User: The target is a monooxygenase from an unclassified Amycolatopsis.

Target sequence: MAQATWFDRPLSQAEADAARFGGRERIRPAVRGLDGVGGFYVLTAEDRSSLILGFTESIEAMEAVQKTIMATELLPGEDPALLPGPDRIDVHRVLHTSLPSLGLVGERR

Starting binder: SMDEAIRRLEELRRRMKEARARGDVEEARRILDEALRIAKEQGIDPSDLSSGALREYASGGSDRPARLFALLEFLDYLVFLAEVARARRR

Predicted structure:
């Protein structure tokens, strides 16, 4: 399964720093132990819009990830005004992959 | 249809971002109520995790940055659940 999270407008430097901090310090620790988490990519376009592609082994694993992220509370020093969130969210089945041997975060299931 | 529900929920999220920027608590309340109605019409259960955001909204009606952030995350969660429901029907 893949989730696409689209940021159609470029983030300011402060917003990008805040997103990186929240991802590293709040979100990743919260989801680290979940089964079926495959990893993610952060992609940027030439116009500096961005896209986060997250992968899980199943719909159920993806639901568990989203529930866990939603349940987190902002850390001390996080500013919600710097966390605009996505413009669009898409969910897709992955039909096939052709990437070399990947060290994805989490266990395959 | 679920396609229409997703478009409506995404529009409500865009409107919630604007309402947050203006501190428009009344618009935020209308947006939340409409989003919950759309979810119910489609049989989407936002689970117990949504109840904290709803309780904060109902108790204070506040435009405090943390409460409005929780509402935006909740709208993201509703869009996600609708996307999952659509993917399961394919």
């Amino acid at each position: 399964m893949a989730q696409a999270t689209w940021f159609d407008r470029p983030l300011s430097q402060a917003e990008a720093d805040a997103a990186r901090f929240g991802g590293r310090e709040r979100i990743r620790p919260a989801v680290r132990g979940l089964d079926g988490v495959g990893g993610f990519y952060v992609l940027t376009a030439e116009d500096r819009s961005s896209l986060i592609l997250g992968f899980t082994e199943s719909i159920e694993a993806m639901e568990a990830v989203q529930k866990t992220i939603m349940a987190t509370e902002l850390l001390p020093g996080e500013d919600p005004a710097l966390l605009p969130g996505p413009d669009r969210i898409d969910v897709h089945r992955v039909l096939h992959t052709s990437l070399p041997s990947l060290g994805l975060v989490g266990e395959r299931r | 249809s679920m396609d229409e529900a997703i478009r409506r929920l995404e529009e409500l999220r865009r409107r919630m971002k604007e309402a947050r920027a203006r501190g428009d608590v009344e618009e935020a309340r209308r947006i939340l109520d409409e989003a919950l109605r759309i979810a119910k019409e489609q049989g989407i259960d936002p689970s117990d995790l949504s109840s904290g955001a709803l309780r904060e909204y109902a108790s204070g009606g506040s435009d405090r940055p943390a409460r409005l952030f929780a509402l935006l995350e909740f709208l993201d969660y509703l869009v996600f659940l609708a996307e999952v429901a659509r993917a399961r029907r394919r």

Expert: All structures and binding changes here reflect a prediction model's assessment of each variant, not measurements.

User: In the binder's first helix, R20 hydrogen-bonds to the backbone of target P80. Would R20→Y tighten or loosen the predicted grip?

Expert: Loosen it sharply, so the starting binder remains the working design. The model cannot place the variant reliably. Tyrosine probably lacks the flexible reach that lets arginine donate a hydrogen bond to that backbone.

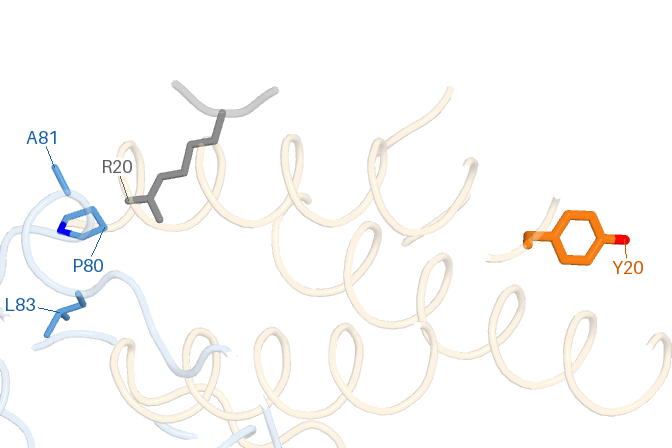
R20→Y overlaid on the earlier pose near target P80, A81 and L83, with the old side chain gray, the new one orange and target residues blue. Dashes in these pictures mark polar contacts in a single prediction; only those that persist from model to model count as bonds in the text.

User: In binder helix 4, P65 grazes target P80, while F80 rests against target Q3, M62, E63, Q66 and V91. True or false: P65→V with F80→W would favor binding.

Expert: False; the pair is predicted to disfavor it strongly and is dropped. No dependable pose emerges. Tryptophan may be too bulky for the phenylalanine's site, though either mutation could be responsible.

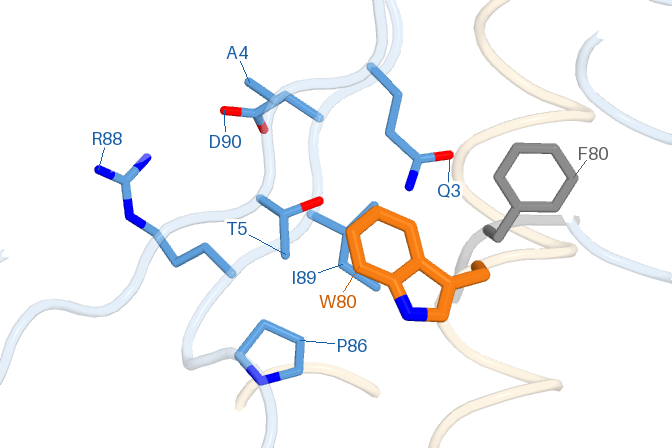
F80→W overlaid on the earlier pose, with target Q3, P86, R88 and I89.

User: How would F80→L alone, at that same binder site, change engagement with the target?

Expert: It weakens predicted engagement, so F80 stays. The binding mode again becomes uncertain. Leucine is hydrophobic too, but probably cannot cover the surface between target M62 and V91 as a flat ring does.

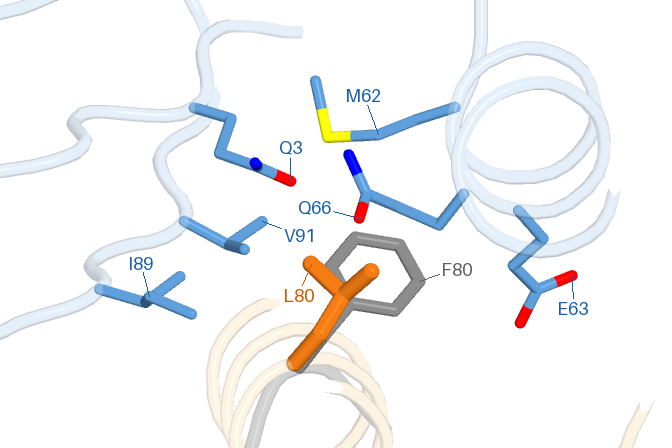
F80→L overlaid on the earlier pose, with target Q3, M62, E63, Q66 and V91.

User: Binder E83, in helix 4, touches target V91 and lies near target D90. True or false: the E83→Q variant would outperform the working design.

Expert: True, it is predicted to outperform it and becomes the working design. Q83 hydrogen-bonds to the backbone of target I89 and V91 and lies against D90 and V91, although binder D76 loses touch with target P86. The amide likely removes repulsion from D90 while adding a donor suited to the strand's backbone.

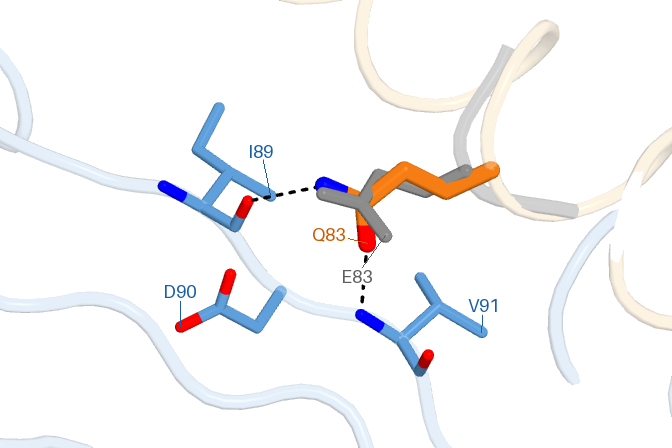
E83→Q beside target I89, D90 and V91.

User: Binder loop residue L49 touches target K67 and M70, and F69 in helix 4 sits against target L74, P80 and L83. Should I prioritize L49→Y with F69→M?

Expert: No, deprioritize it; predicted binding falls. Y49 retains only M70, while M69 keeps the phenylalanine's partners. A flexible methionine may fill that hydrophobic patch less well than a ring, but the two effects cannot be separated.

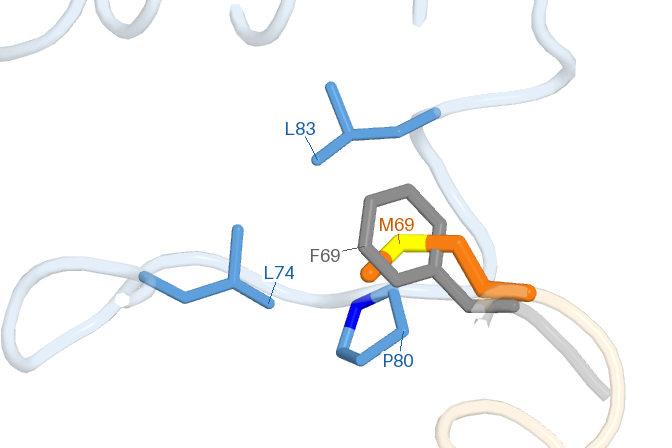
F69→M among target L74, P80 and L83.

User: Binder E56, in helix 3, contacts target L74 and hydrogen-bonds to its backbone, while Q83 bonds to the I89 and V91 backbone. Is E56→F with Q83→W likely to hurt the interaction?

Expert: No, the predicted interaction stays about the same, and neither is kept. F56 has no lasting contact. W83 keeps the bond to target I89, loses the one to V91 and lies along D90, V91 and H92. Its ring NH and broader surface may offset the losses.

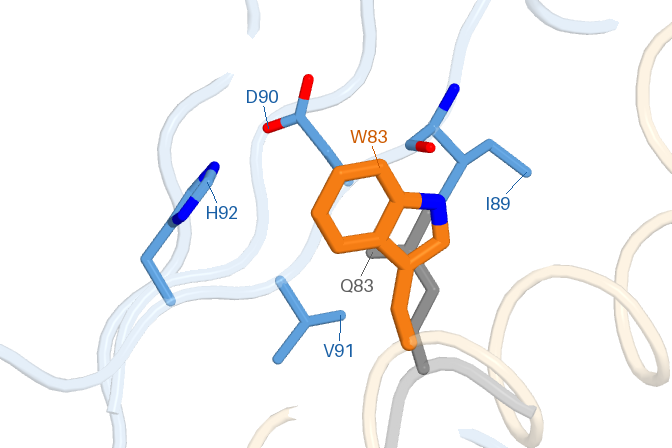
Q83→W beside target I89, D90, V91 and H92.

User: Would binder L49→Q alone, replacing the leucine against target K67 and M70, tighten or loosen the grip?

Expert: Neither, the model suggests, so L49 stays. Q49 makes no persistent contact, which implies that the leucine's packing contributes little.

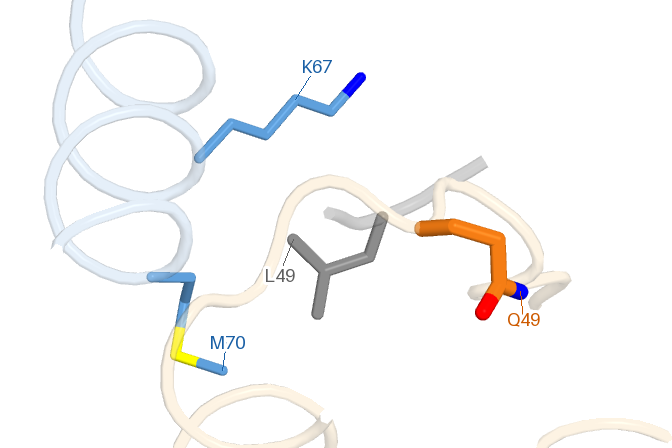
L49→Q near target K67 and M70.

User: In binder helix 4, F69 contacts target L74, P80 and L83, and E73 contacts target M70. True or false: F69→W with E73→R would favor binding.

Expert: True in the prediction, and both enter the working design. W69 covers the same patch. R73 still touches M70 and hydrogen-bonds to the backbone of target I69, M70 and T72 and to the T72 side chain, despite nearby target R26. Binder D76 regains target P86. Arginine can donate to carbonyls where glutamate cannot, which may help, as may the larger ring.

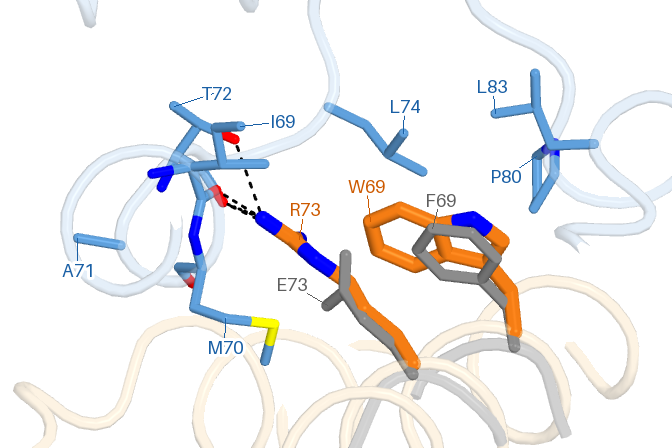
F69→W and E73→R with target I69, M70, T72, L74, P80 and L83.

User: Binder R55 skims target E73, and binder E56 presses against that like charge. Binder P65 touches target A81, and Y77 touches target Q66 and M70. How would R55→A, E56→H, P65→F and Y77→I change engagement?

Expert: They leave predicted engagement about unchanged and are not kept. A55 and H56 make no steady contact, F65 stays on A81, and I77 holds only M70. Binder R20 moves its backbone bond from target L83 to A81. Relief of repulsion may balance lost packing.

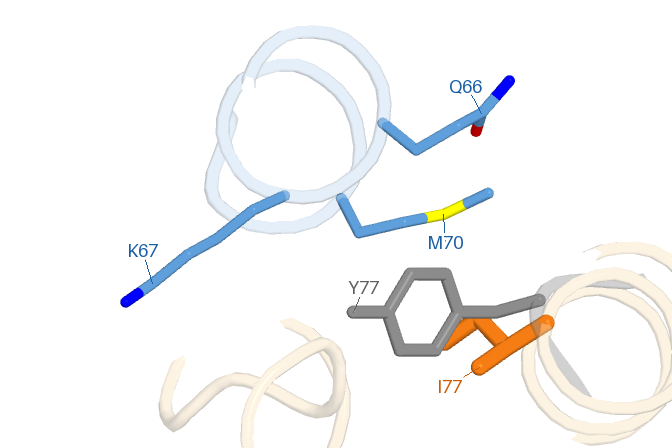
Y77→I near target Q66, K67 and M70.

User: Near the end of helix 4, binder A87 makes a backbone hydrogen bond with target R93. True or false: A87→V would outperform the working design.

Expert: True, it comes out ahead in the model and is carried forward. V87 packs against target V91 and R93 in place of that bond, and binder S51 picks up target M70. The branched side chain probably fills space that alanine leaves open.

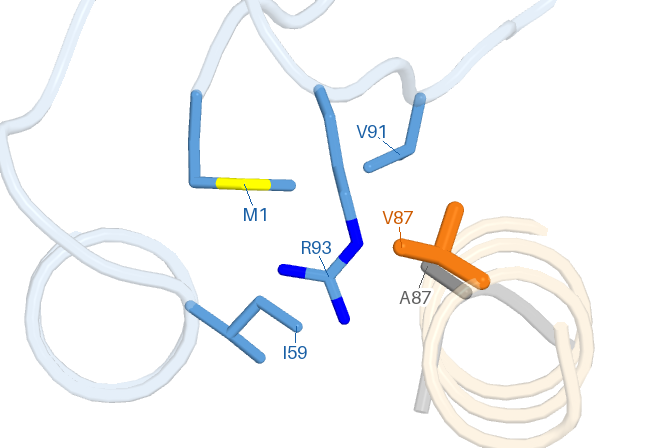
A87→V with target M1, I59, V91 and R93.

User: Binder P65 now brushes target P80 and A81, and W69 lies on target L74, P80 and L83. Should I prioritize P65→W with W69→F?

Expert: No particular reason; predicted binding is about level, so the working design stands. W65 settles onto P80 and A81, and F69 keeps the same patch, while binder R55 loses a salt bridge to target E73. Either phenylalanine suffices at 69 or W65 compensates.

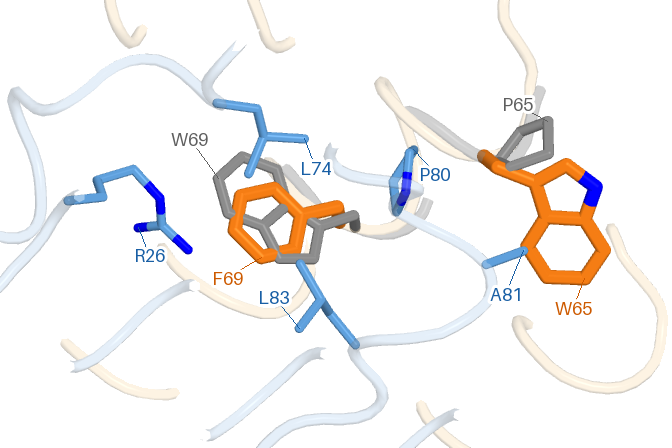
P65→W and W69→F with target L74, P80, A81 and L83.

User: Is binder W69→A alone, on that same patch, likely to hurt the interaction?

Expert: Yes, it is predicted to hurt, so W69 stays. A69 reaches only target P80. Binder R20 and Q83 also lose their backbone bonds to target L83 and V91, respectively. A large side chain here seems to fill the patch and steady the wider interface.

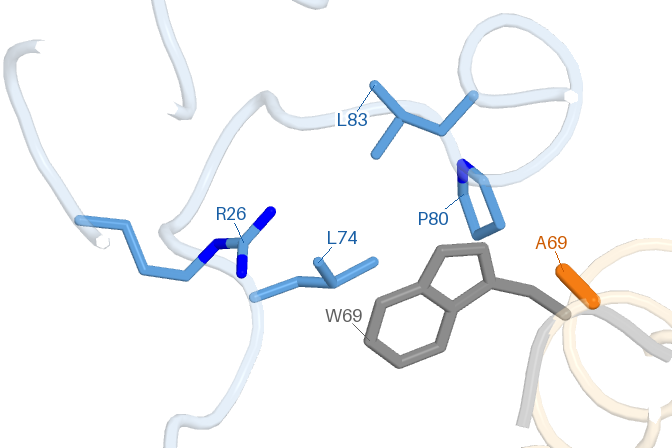
W69→A with target R26, L74, P80 and L83.

User: In binder helix 4, A66 only just reaches target P80, and L72 only just reaches target P84. Would A66→L with L72→D tighten or loosen the grip?

Expert: Tighten it, by prediction, and both are adopted. L66 packs against P80, while D72 grazes target G85. Binder L54 gains target M70 and Y57 bonds to the target L74 backbone, though salt bridges to target D87 and E73 disappear. Leucine's longer reach toward the proline is a plausible cause, but it is not isolated.

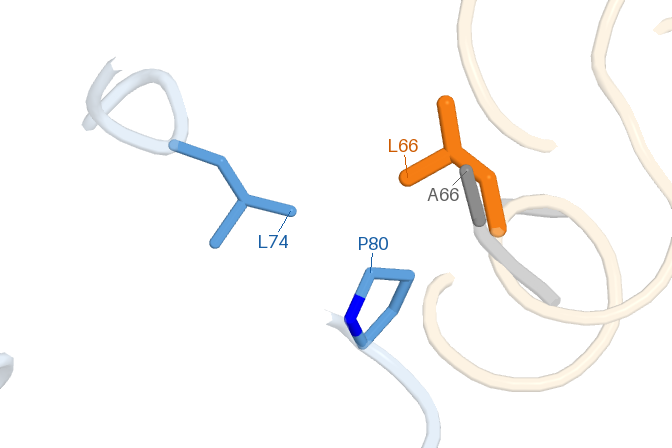
A66→L beside target L74 and P80.

User: Binder R73 now only lightly touches target M70, P84, G85 and P86, while V87 rests on target V91 and R93. True or false: R73→D with V87→R would favor binding.

Expert: False; the model strongly disfavors the pair, and it is discarded. There is no trustworthy pose. Aspartate may suit the nearby backbone carbonyls poorly, and R87 would bring a positive charge toward target R93. Either could be enough.

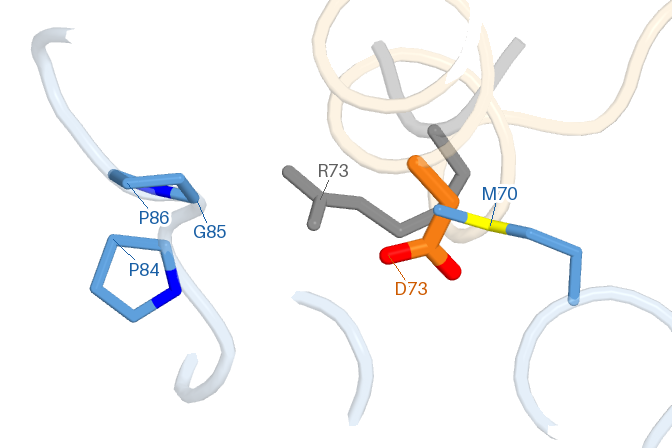
R73→D overlaid on the earlier pose, with target M70, P84, G85 and P86.

User: Binder R13, in helix 1, touches target D87 and bonds to the P86 and D87 backbone. Binder loop residue S50 has no regular partner, and A53 in helix 3 touches target E73. How would R13→L, S50→E and A53→P change engagement?

Expert: They strengthen predicted engagement and join the working design. L13 skims target P86, D87 and R88, E50 stays free, and P53 keeps E73. Binder D72 gains a bond to the target G85 backbone, while K17 loses one to P86. These contacts do not clearly explain the gain, though proline may stabilize the start of helix 3.

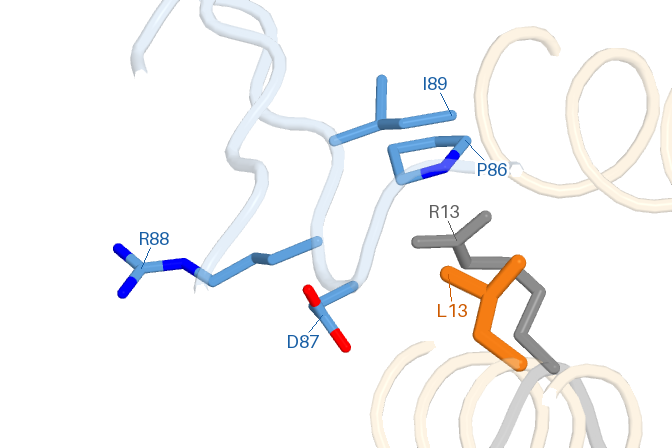
R13→L near target P86, D87, R88 and I89.

User: Binder W69 covers target L74, P80 and L83, D72 bonds to target G85, R73 touches target M70, and V87 touches target V91 and R93. True or false: W69→Y, D72→G, R73→K and V87→Y together would outperform the working design.

Expert: False, the two are predicted to roughly tie, so nothing changes. Y69 and K73 keep the same partners, G72 loses the bond, and Y87 shifts to target M1 and I59. Preserving the ring and the positive charge may explain the tolerance.

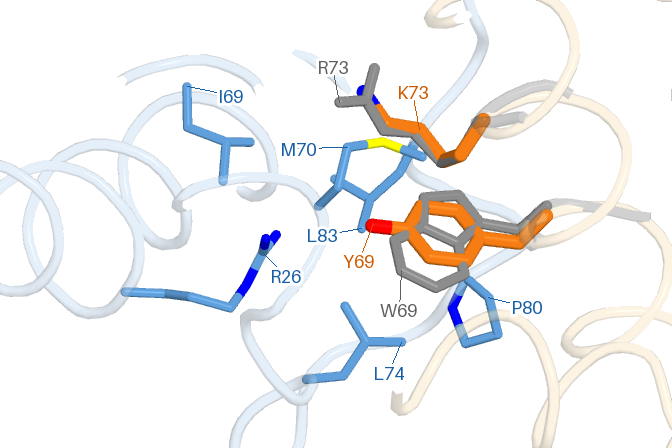
W69→Y and R73→K with target M70, L74, P80 and L83.

User: Binder K17, in helix 1, bonds to the target G85 backbone and forms a salt bridge with D87. Binder Q83 bonds to the target I89 backbone and lies along D90 and V91. Should I prioritize K17→E with Q83→M?

Expert: No, deprioritize it; predicted binding falls steeply, and the pose becomes uncertain. E17 would face the like charge of D87, and methionine cannot donate the side-chain hydrogen bond that glutamine and tryptophan offer. Both may contribute.

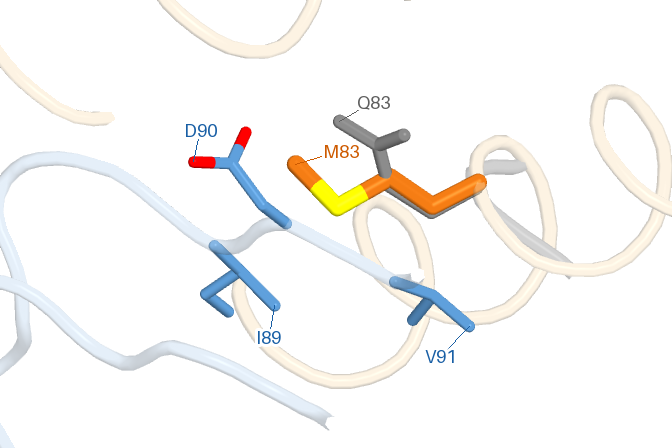
Q83→M overlaid on the earlier pose, with target I89, D90 and V91.

User: Binder M2 has no steady target contact. In helix 4, binder F74, D76 and V79 touch target M70, P86 and I89, respectively. Is combining M2→I, F74→M, D76→A and V79→I likely to hurt?

Expert: No, it should actually help, according to the model, and all are kept. I2 and M74 make no lasting contact, A76 stays on P86 and I79 on I89. Binder L13 now packs on target D87, and K17 regains the P86 backbone. Removing a charge beside proline and enlarging the contact with isoleucine may suit this nonpolar stretch, but no mutation can be credited individually.

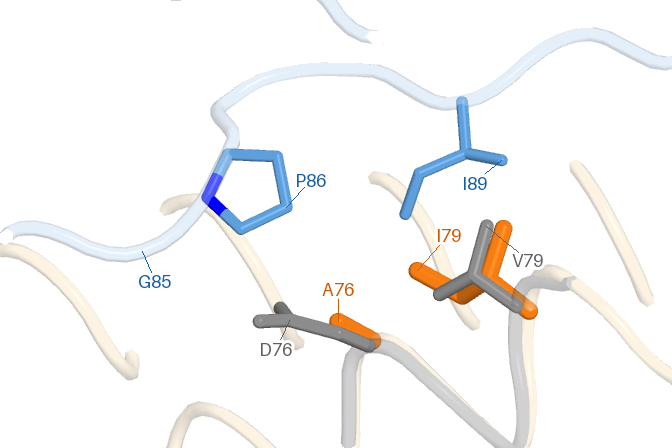
D76→A and V79→I with target G85, P86 and I89.

User: Which design is best overall, and what does this target want?

Expert: That last design is the best, predicted to bind far better than the start and with a confidently modelled interface.

Final binder: SIDEAIRRLEELLRRMKEARARGDVEEARRILDEALRIAKEQGIDPSDLESGPLREYASGGSDRPLRLWALDRMLAYLIFLAQVARVRRR

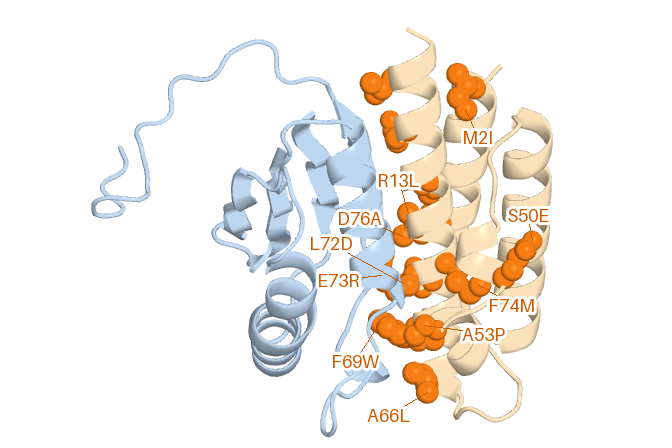
The final complex, with the target pale blue, the binder pale orange and side chains that differ from the start as orange spheres.

Binder helix 4 carries most of the interface. The predictions favor phenylalanine at 80, against target M62 and V91, and an aromatic ring at 69, on target L74, P80 and L83. They favor a neutral hydrogen-bond donor such as glutamine at 83, facing the target I89 backbone, and valine over alanine at 87. From helix 1, R20 and K17 supply donors to the target backbone between P80 and P86, while binder R88 pairs with target E60 and E63 in the modelled complex.

With less certainty, because they arrived alongside other mutations, the predictions favor a positive residue at binder position 73 and nonpolar L66, A76 and I79. Binder positions 49, 55, 56 and 65 appear more forgiving.

The predictions argue against shrinking binder F80, cutting position 69 down to alanine, replacing R20 with tyrosine or leaving an acid at 83 beside target D90. Tryptophan at 80, acids at 17 or 73, methionine at 83 and arginine at 87 are also suspect, although each appears only in a pair.